# Tuning an antibody Fv against a bacterial DUF4160 protein

The target was a bacterial DUF4160 domain-containing protein, or possibly one domain of it. Its binding site spanned several strands, their adjoining loops and part of a helix.

Target sequence: MFSSFDGVRIYIYPRDHNPAHFHAYYAEYEALINSRTLEIMVGELPGKQLKRVLKWAGLVQNELLDEFIRLQQL

Starting antibody Fv: VH: EVQLVESGGGLVQPGGSLRLSCAASGFTFSKRAMHWVRQATGKGLEWVSGISFSGRASYPDSVKGRFTISRENAKNSLYLQMNSLRAGDTAVYYCARVWIGSSESDSSFDVWGQGTTVTVSS VL: DIQMTQSPSTLSASVGDRVTITCRASQSIDDFLAWYQQKPGKAPKLLIYKASTLFSGVPSRFSGSGSGTEFTLTISSLQPDDFATYYCKQYYDSHTFGQGTKVEIK

The two are predicted to dock like this:
């Protein structure tokens, strides 16, 4: 788990596909979010949680990218 | 062409069960969250259930415990199992696809099926 | 739960009129609001998302505005094809539709 806040859980996995992305989970919702563009690639989140995640992701974008890259290199 | 086609509606007695199906085509179904929305005759729209691309389901209190949403990604199909049906469940049931924009993403429904009618009557 | 209240319930207008429909949320939903158009016997169609962003292929006479608790759908010059019922939907927390506004052409 990369981060957790307000019922949201953020994961970055090894051996995951390009482009660089993170997984966001909230209750029954899940989304894959592009770490470079901060756009949803797959899935959805409720508007409240999406706003919170994107604000947080903008503050830590470089860390998200770095961790994805690190994890793909095993 | 993107298309959603619902089926499985019909007449059922109170307490009965029905299974609705939604056949998807023209897009990568396995990457899209899907929802069911219903509309009683002469009434507004009501959200009934949602399912993530990997199968995580959500429900409002009005149907929780009675309805089960599911999907078969290999068959491009969405389902709604409806149990313990009540007269208040009488409606047209639509399946809907969640939109994914290139610059903004949200839980808006960009493609809807034609609907299938469920009638719960003695 | 977030309640969505539309007004008016029904309005009658002539071709060429400017039509305004309002939608009020019981609590702030920021800009997580969509507008849908539904014609009799048909499924809804998405018009506007994020309160003010026009969905692809929707005529430019449609526009949306608002944030927080108050939202407006405007049709700048009503056309015969715009006879329909219009619904707002919040997606800030779960999904809740307004009760609908029926636009009738005189």

H: and L: mark heavy- and light-chain residues, numbered sequentially along each chain, and residues without a prefix belong to the target. All structures and changes in binding were computed, and none was checked by experiment.

## The light chain and CDR-H2

In round 1, under L:F32->Y + L:Y92->D, the interface was predicted to weaken. L:F32 had rested against G47 and K51 on the target's helix, while L:Y92 lay against K48 and made backbone hydrogen bonds with G47 and K48. The variant could not be placed reliably. Losing the ring beside K48 may have cost more than a negative charge could repay, though the added hydroxyl on L:Y32 could also have mattered.

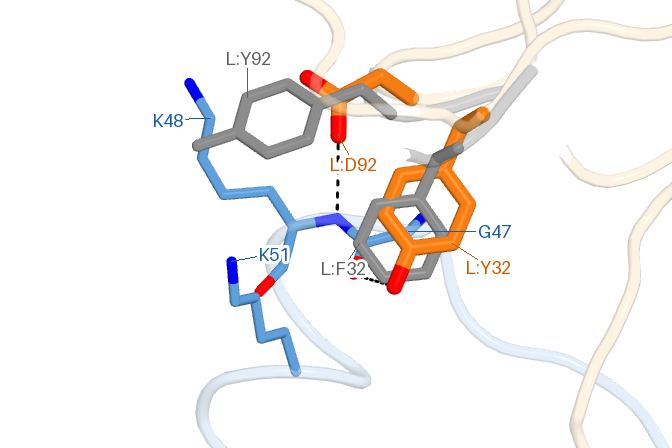
L:F32->Y + L:Y92->D beside G47, K48 and K51, with old side chains gray, new ones orange and target residues blue. Only one of the repeated predictions is pictured each time, with dashes for its possible hydrogen bonds; only those that persist from model to model count as bonds in the text.

Following H:F53->Y + H:R56->Q in round 2, the Fv was expected to bind more weakly. H:F53 had covered E30, L32, V42 and G43. H:R56 had touched E28 and E30 and hydrogen-bonded to the A27 backbone, despite the like charge of R9 nearby. No dependable structure emerged, but a hydroxyl on a partly hydrophobic patch and a lost positive charge near glutamates were both plausible costs.

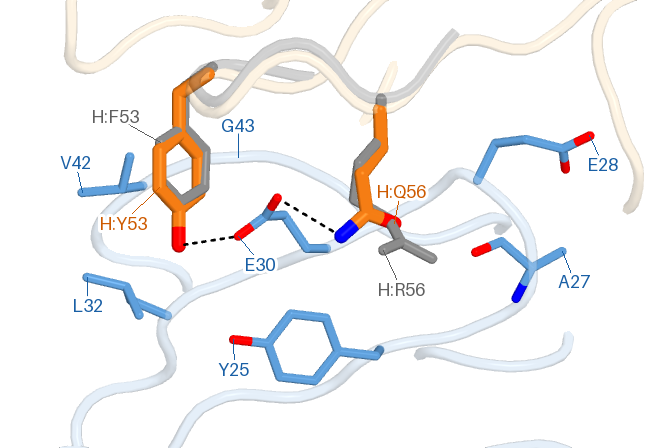
H:F53->Y + H:R56->Q with A27, E28, E30, L32, V42 and G43.

Round 3, H:S54->N + H:S103->D, was classed as affinity-reducing in the prediction. H:S54 had hydrogen-bonded to E30, and the H:S103 backbone to E39. The new binding mode was uncertain, though an aspartate close to E39 might have been repelled. The starting design remained the best so far.

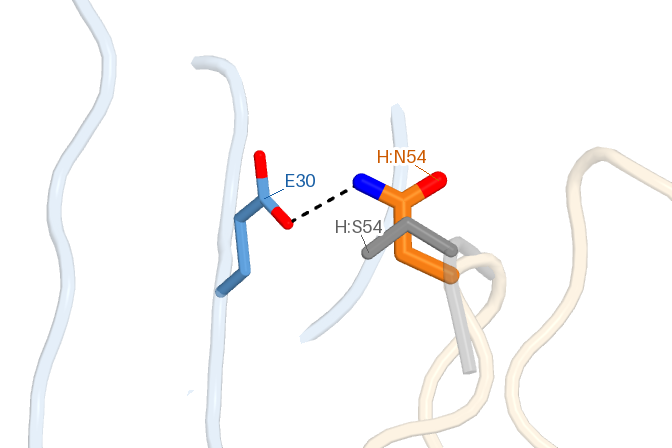
H:S54->N beside E30.

## CDR-H3 and CDR-H2

By the model's reckoning, the H:W99->M + H:D106->N variant of round 4 was a far stronger binder. Neither old residue had held a steady target contact, nor did H:M99. H:N106, however, settled against I40, E44 and L50 and hydrogen-bonded to the L45 backbone. A neutral amide probably suited the neighborhood of E44 better than a carboxylate, although the methionine may have helped by reshaping the loop.

The gain came even as H:S58 loosened from E28, H:I100 from V42 and H:S105 from I40. Both mutations were carried forward.

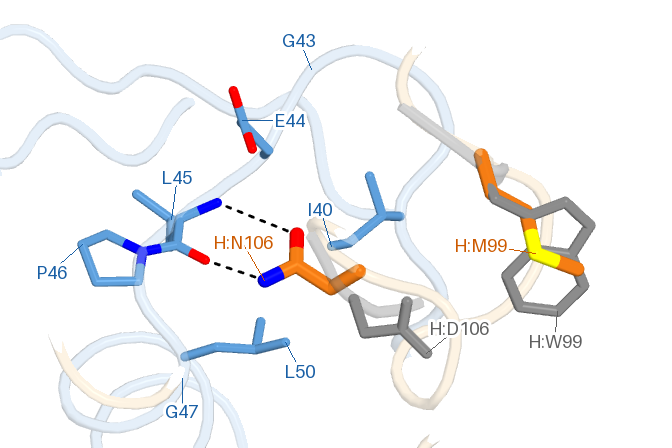
H:W99->M + H:D106->N with I40, E44, L45 and L50.

Under H:S58->R + H:S103->T in round 5, the modelled interface was about as strong as that of the best design so far. H:S58 had only grazed E28 and Y29, whereas arginine lay against both and formed a salt bridge with E44. H:T103 rested on L54, which serine had merely brushed. These contacts did not explain the flat result, and the pair was dropped.

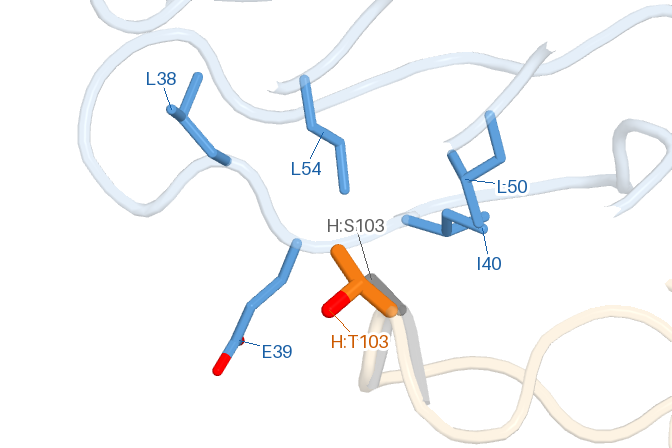
H:S103->T among L38, E39, I40, L50 and L54.

Following H:S103->T + H:S108->T in round 6, predicted binding was again about unchanged. H:T103 reached L54 once more, H:T108 made no steady contact, like the serine before it, and the H:S54 backbone gained a hydrogen bond to E30. Neither mutation was kept.

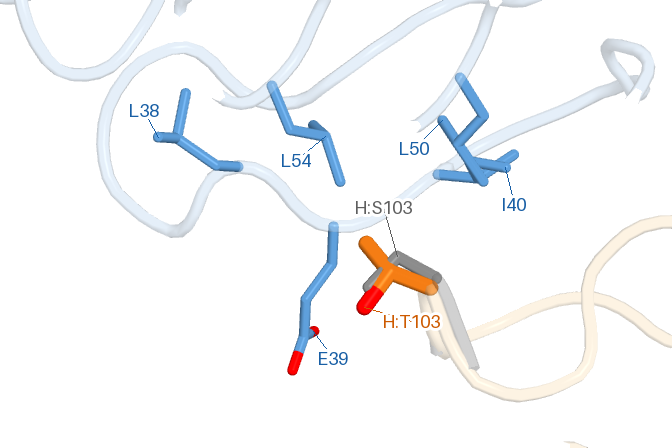
H:S103->T near L38, I40, L50 and L54.

The computed verdict on round 7, H:S52->T + H:F53->L, was strongly affinity-reducing. H:S52 had sat against E30 and hydrogen-bonded to it, next to the ring of H:F53. The variant had no trustworthy placement. Threonine's methyl may have crowded E30, or leucine may have covered the L32 and V42 patch less well than a flat ring.

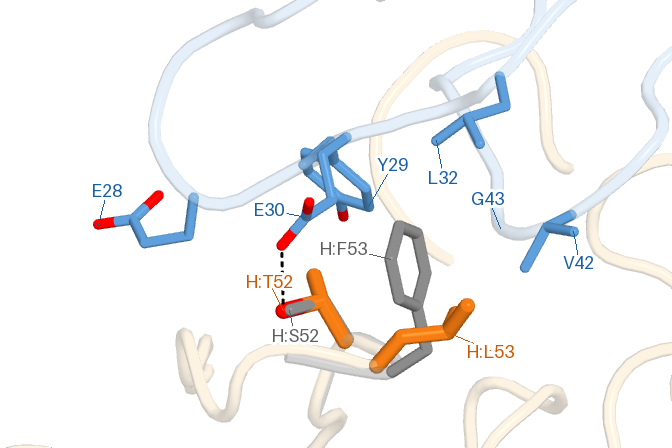
H:S52->T + H:F53->L with E30, L32, V42 and G43.

The model rated the H:S58->R + H:S105->G variant of round 8 a stronger binder than the best design so far. H:R58 again lay against E28 and Y29 and paired with E44, a natural fit for this acidic surface. Neither H:S105 nor H:G105 held a target contact, but H:S103 gained a hydrogen bond to the L38 backbone. Since the same arginine had brought no net gain in round 5, its partner apparently mattered, perhaps through glycine's flexibility. Both mutations were kept.

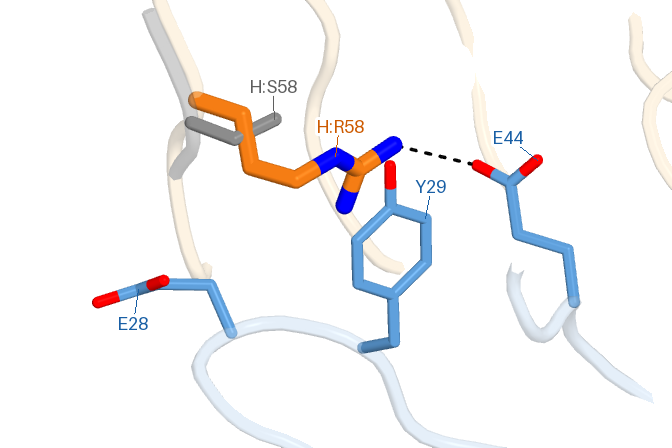
H:S58->R with E28, Y29 and E44.

## Around the target's E44 loop

In round 9, under H:A33->G + H:F53->R, the predicted interface became weaker. Glycine gave up alanine's contact with E44. Arginine retained only V42 from the patch that H:F53 had covered, and formed no salt bridge with E30. A nearby glutamate was apparently not enough to make a positive charge useful.

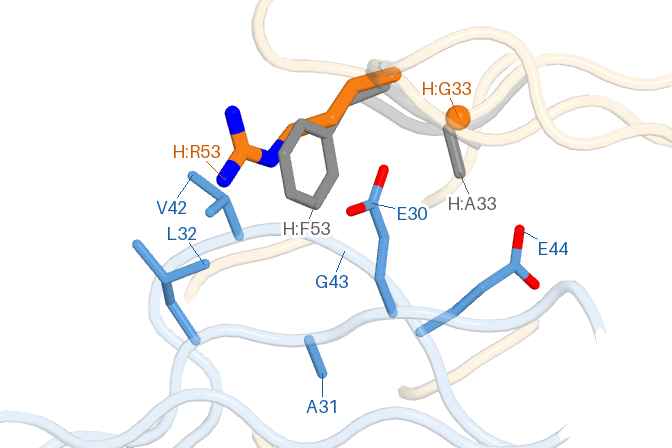
H:A33->G + H:F53->R with E30, L32, V42, G43 and E44.

Following H:G101->S + H:N106->V in round 10, the Fv was modelled to bind more weakly. H:S101 lost glycine's backbone hydrogen bond with I40. H:V106 still touched I40 and L50, but left E44 and had no polar side chain to bond with the L45 backbone. The link from H:S103 to L38 also vanished. Together these losses suggested that CDR-H3 relied on hydrogen bonds to the target's main chain.

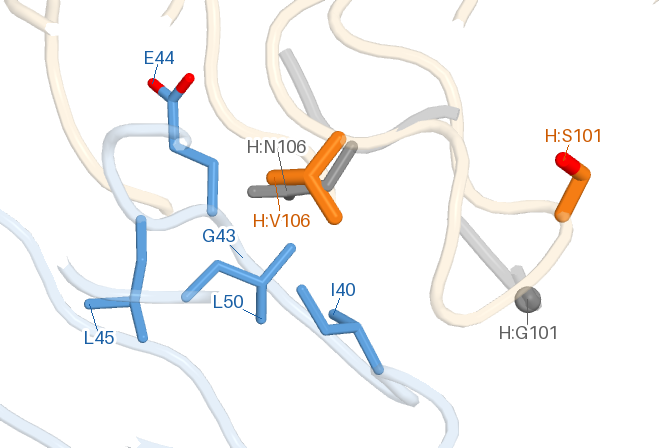
H:G101->S + H:N106->V with I40, E44, L45 and L50.

Round 11, H:A33->R + H:V98->I, came out as strongly affinity-reducing in the calculation. Both original side chains had been small and pressed against E44. The variant could not be positioned with confidence, but the space may have been too tight for larger residues, even an oppositely charged one.

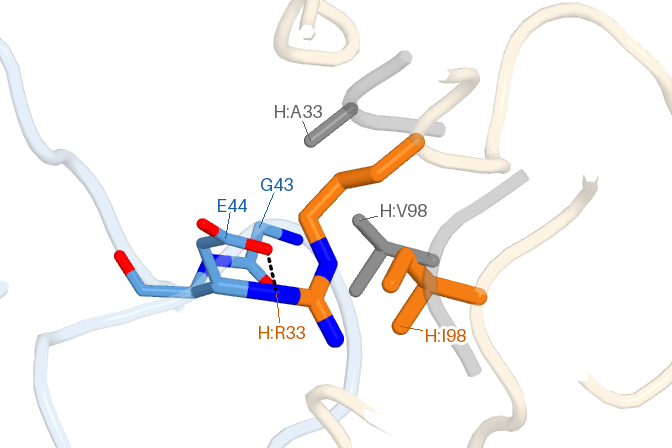
H:A33->R + H:V98->I beside G43 and E44.

By the model's estimate, the H:S107->G + H:S108->T variant of round 12 was a far stronger binder. H:S107 had hydrogen-bonded to E44 and the L45 backbone, whereas glycine only skimmed E44. H:T108 stayed without a steady contact. Elsewhere, H:K31 gained a backbone hydrogen bond with G43, H:I100 met I40, and L:H95 hydrogen-bonded to E44, while H:A33 and H:N106 drew away from E44.

Removing the serine side chain may have let the loops settle differently around the target. H:S108->T had shown no benefit in round 6, which pointed toward the glycine without isolating it. The pair was carried forward.

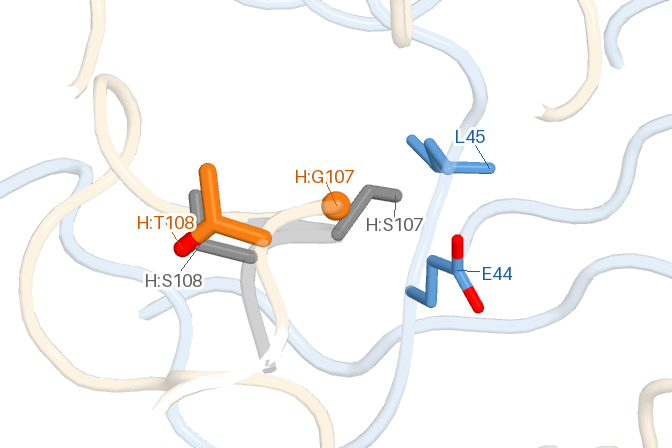
H:S107->G + H:S108->T with E44 and L45.

## Across both chains

Under H:S52->N + L:D30->M in round 13, the interface was computed to be far weaker. H:S52 had hydrogen-bonded to E30, and L:D30 had formed a salt bridge with K51. The variant's placement was unreliable. Methionine could not replace that charge pair, and asparagine, like threonine earlier, may have been too bulky beside E30.

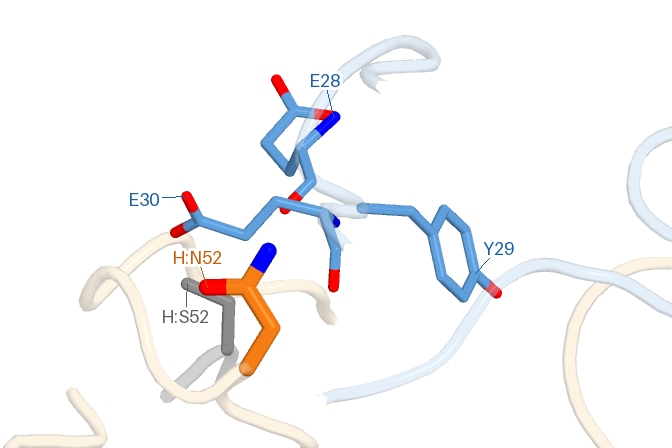
H:S52->N near E28, Y29 and E30, with the variant superimposed on the earlier design's pose.

Following H:G101->Y + H:G107->L in round 14, expected binding fell sharply. H:Y101 kept the backbone bond with I40 and added contact with M41, while H:L107 reached E44, L45 and P46. H:A33 and H:N106 returned to E44, and H:R56 to E30. However, H:I100 lost I40 and V42, and L:H95 lost its bond to E44. The added bulk seemed to displace more useful contacts than it created.

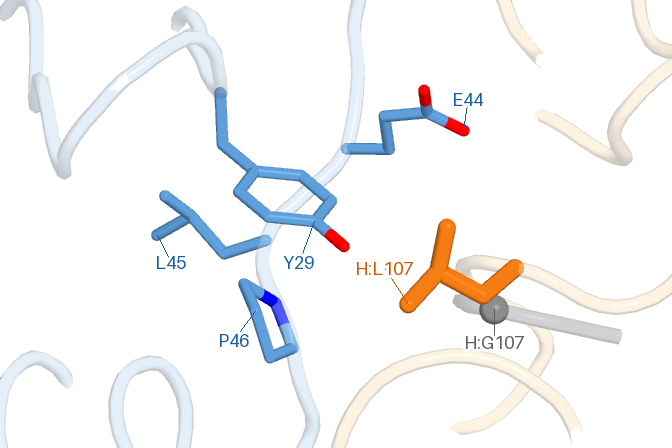
H:G107->L with Y29, E44, L45 and P46.

The prediction labelled round 15, H:V98->R + L:Y92->E, strongly affinity-reducing. Arginine replaced a valine lying against E44, and glutamate replaced the ring against K48. Although both charges looked complementary, no credible structure resulted. As in rounds 1 and 11, crowding at E44 or loss of the ring may have been responsible.

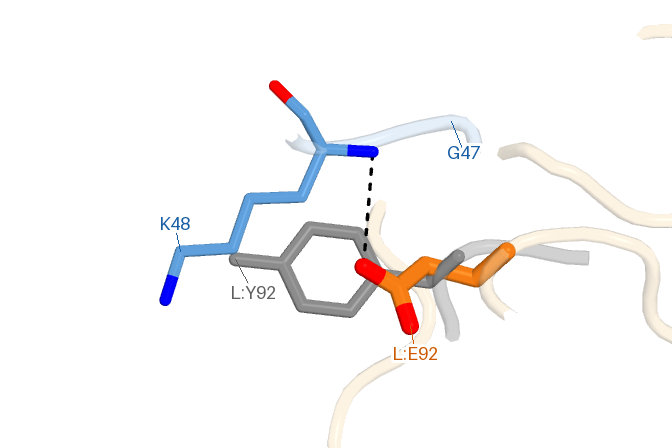
L:Y92->E beside G47 and K48.

The H:S103->T + L:Y92->F variant of round 16 was reckoned by the model to bind about as well as the best design so far. H:T103 rested on E39, I40 and L54, where serine had made only glancing contacts. L:F92 preserved tyrosine's backbone bonds and its contact with K48, suggesting that the hydroxyl was dispensable. The pair was not adopted.

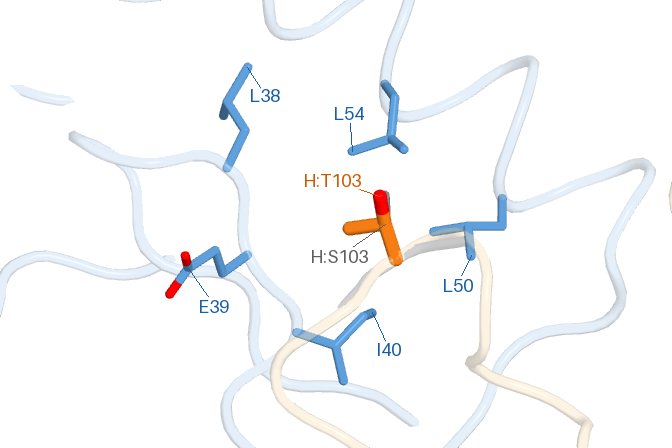
H:S103->T with L38, E39, I40, L50 and L54.

In round 17, under H:S54->N + H:N106->V, the modelled interface became far weaker. H:N54 still hydrogen-bonded to E30, but neighboring H:S52 lost its hold on that residue. H:V106 touched I40 and E44, giving up L50 and asparagine's bonds to the G43 and L45 backbones. H:I100 also left V42, while H:A33 regained E44. Each mutation had appeared in an earlier setback, so both remained suspect.

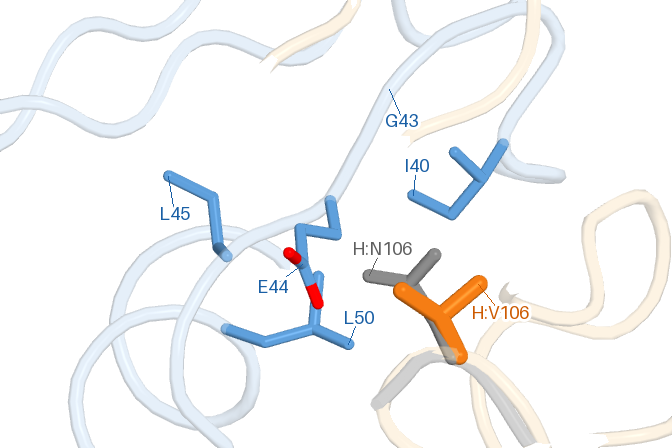
H:N106->V with I40, G43, E44, L45 and L50.

## What the target wants from a binder

The best design overall came from round 12 and carried H:W99->M + H:S105->G + H:D106->N + H:S107->G + H:S108->T in CDR-H3, along with H:S58->R. It was predicted to bind far more strongly than the start, with a confidently modelled interface.

Final Fv: VH: EVQLVESGGGLVQPGGSLRLSCAASGFTFSKRAMHWVRQATGKGLEWVSGISFSGRARYPDSVKGRFTISRENAKNSLYLQMNSLRAGDTAVYYCARVMIGSSEGNGTFDVWGQGTTVTVSS VL: DIQMTQSPSTLSASVGDRVTITCRASQSIDDFLAWYQQKPGKAPKLLIYKASTLFSGVPSRFSGSGSGTEFTLTISSLQPDDFATYYCKQYYDSHTFGQGTKVEIK

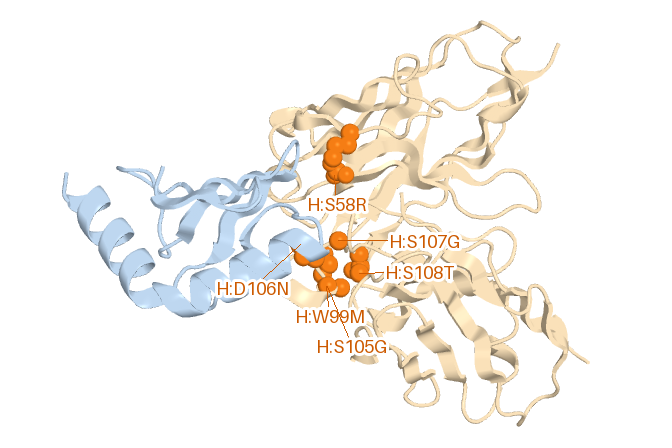
The whole final complex, with the target pale blue, the binder pale orange and side chains that differ from the start as orange spheres.

Around E44, the predictions favored polar partners at H:H35, H:R58 and L:H95, with compact residues at H:A33 and H:V98. In CDR-H3 they favored a neutral amide at H:N106 to bond with the target's backbone, hydrophobic H:I100 over I40, M41 and V42, and glycines at H:G101, H:G105 and H:G107. Serine and threonine appeared about equally suitable at H:103.

On the strands, the predictions favored small hydroxyl side chains at H:S52 and H:S54 for E30, and phenylalanine at H:F53 over L32 and V42. On the helix, they favored acidic L:D30 for K51, aromatic rings at L:32 and L:92, and intact backbone bonds to G47 and K48.

Because every mutation came paired, these preferences were inferences. The predictions argued against crowding E44 or E30, replacing the amide of H:N106 with a hydrophobic group, and trading a well-seated ring for a charge merely because an opposite charge lay nearby.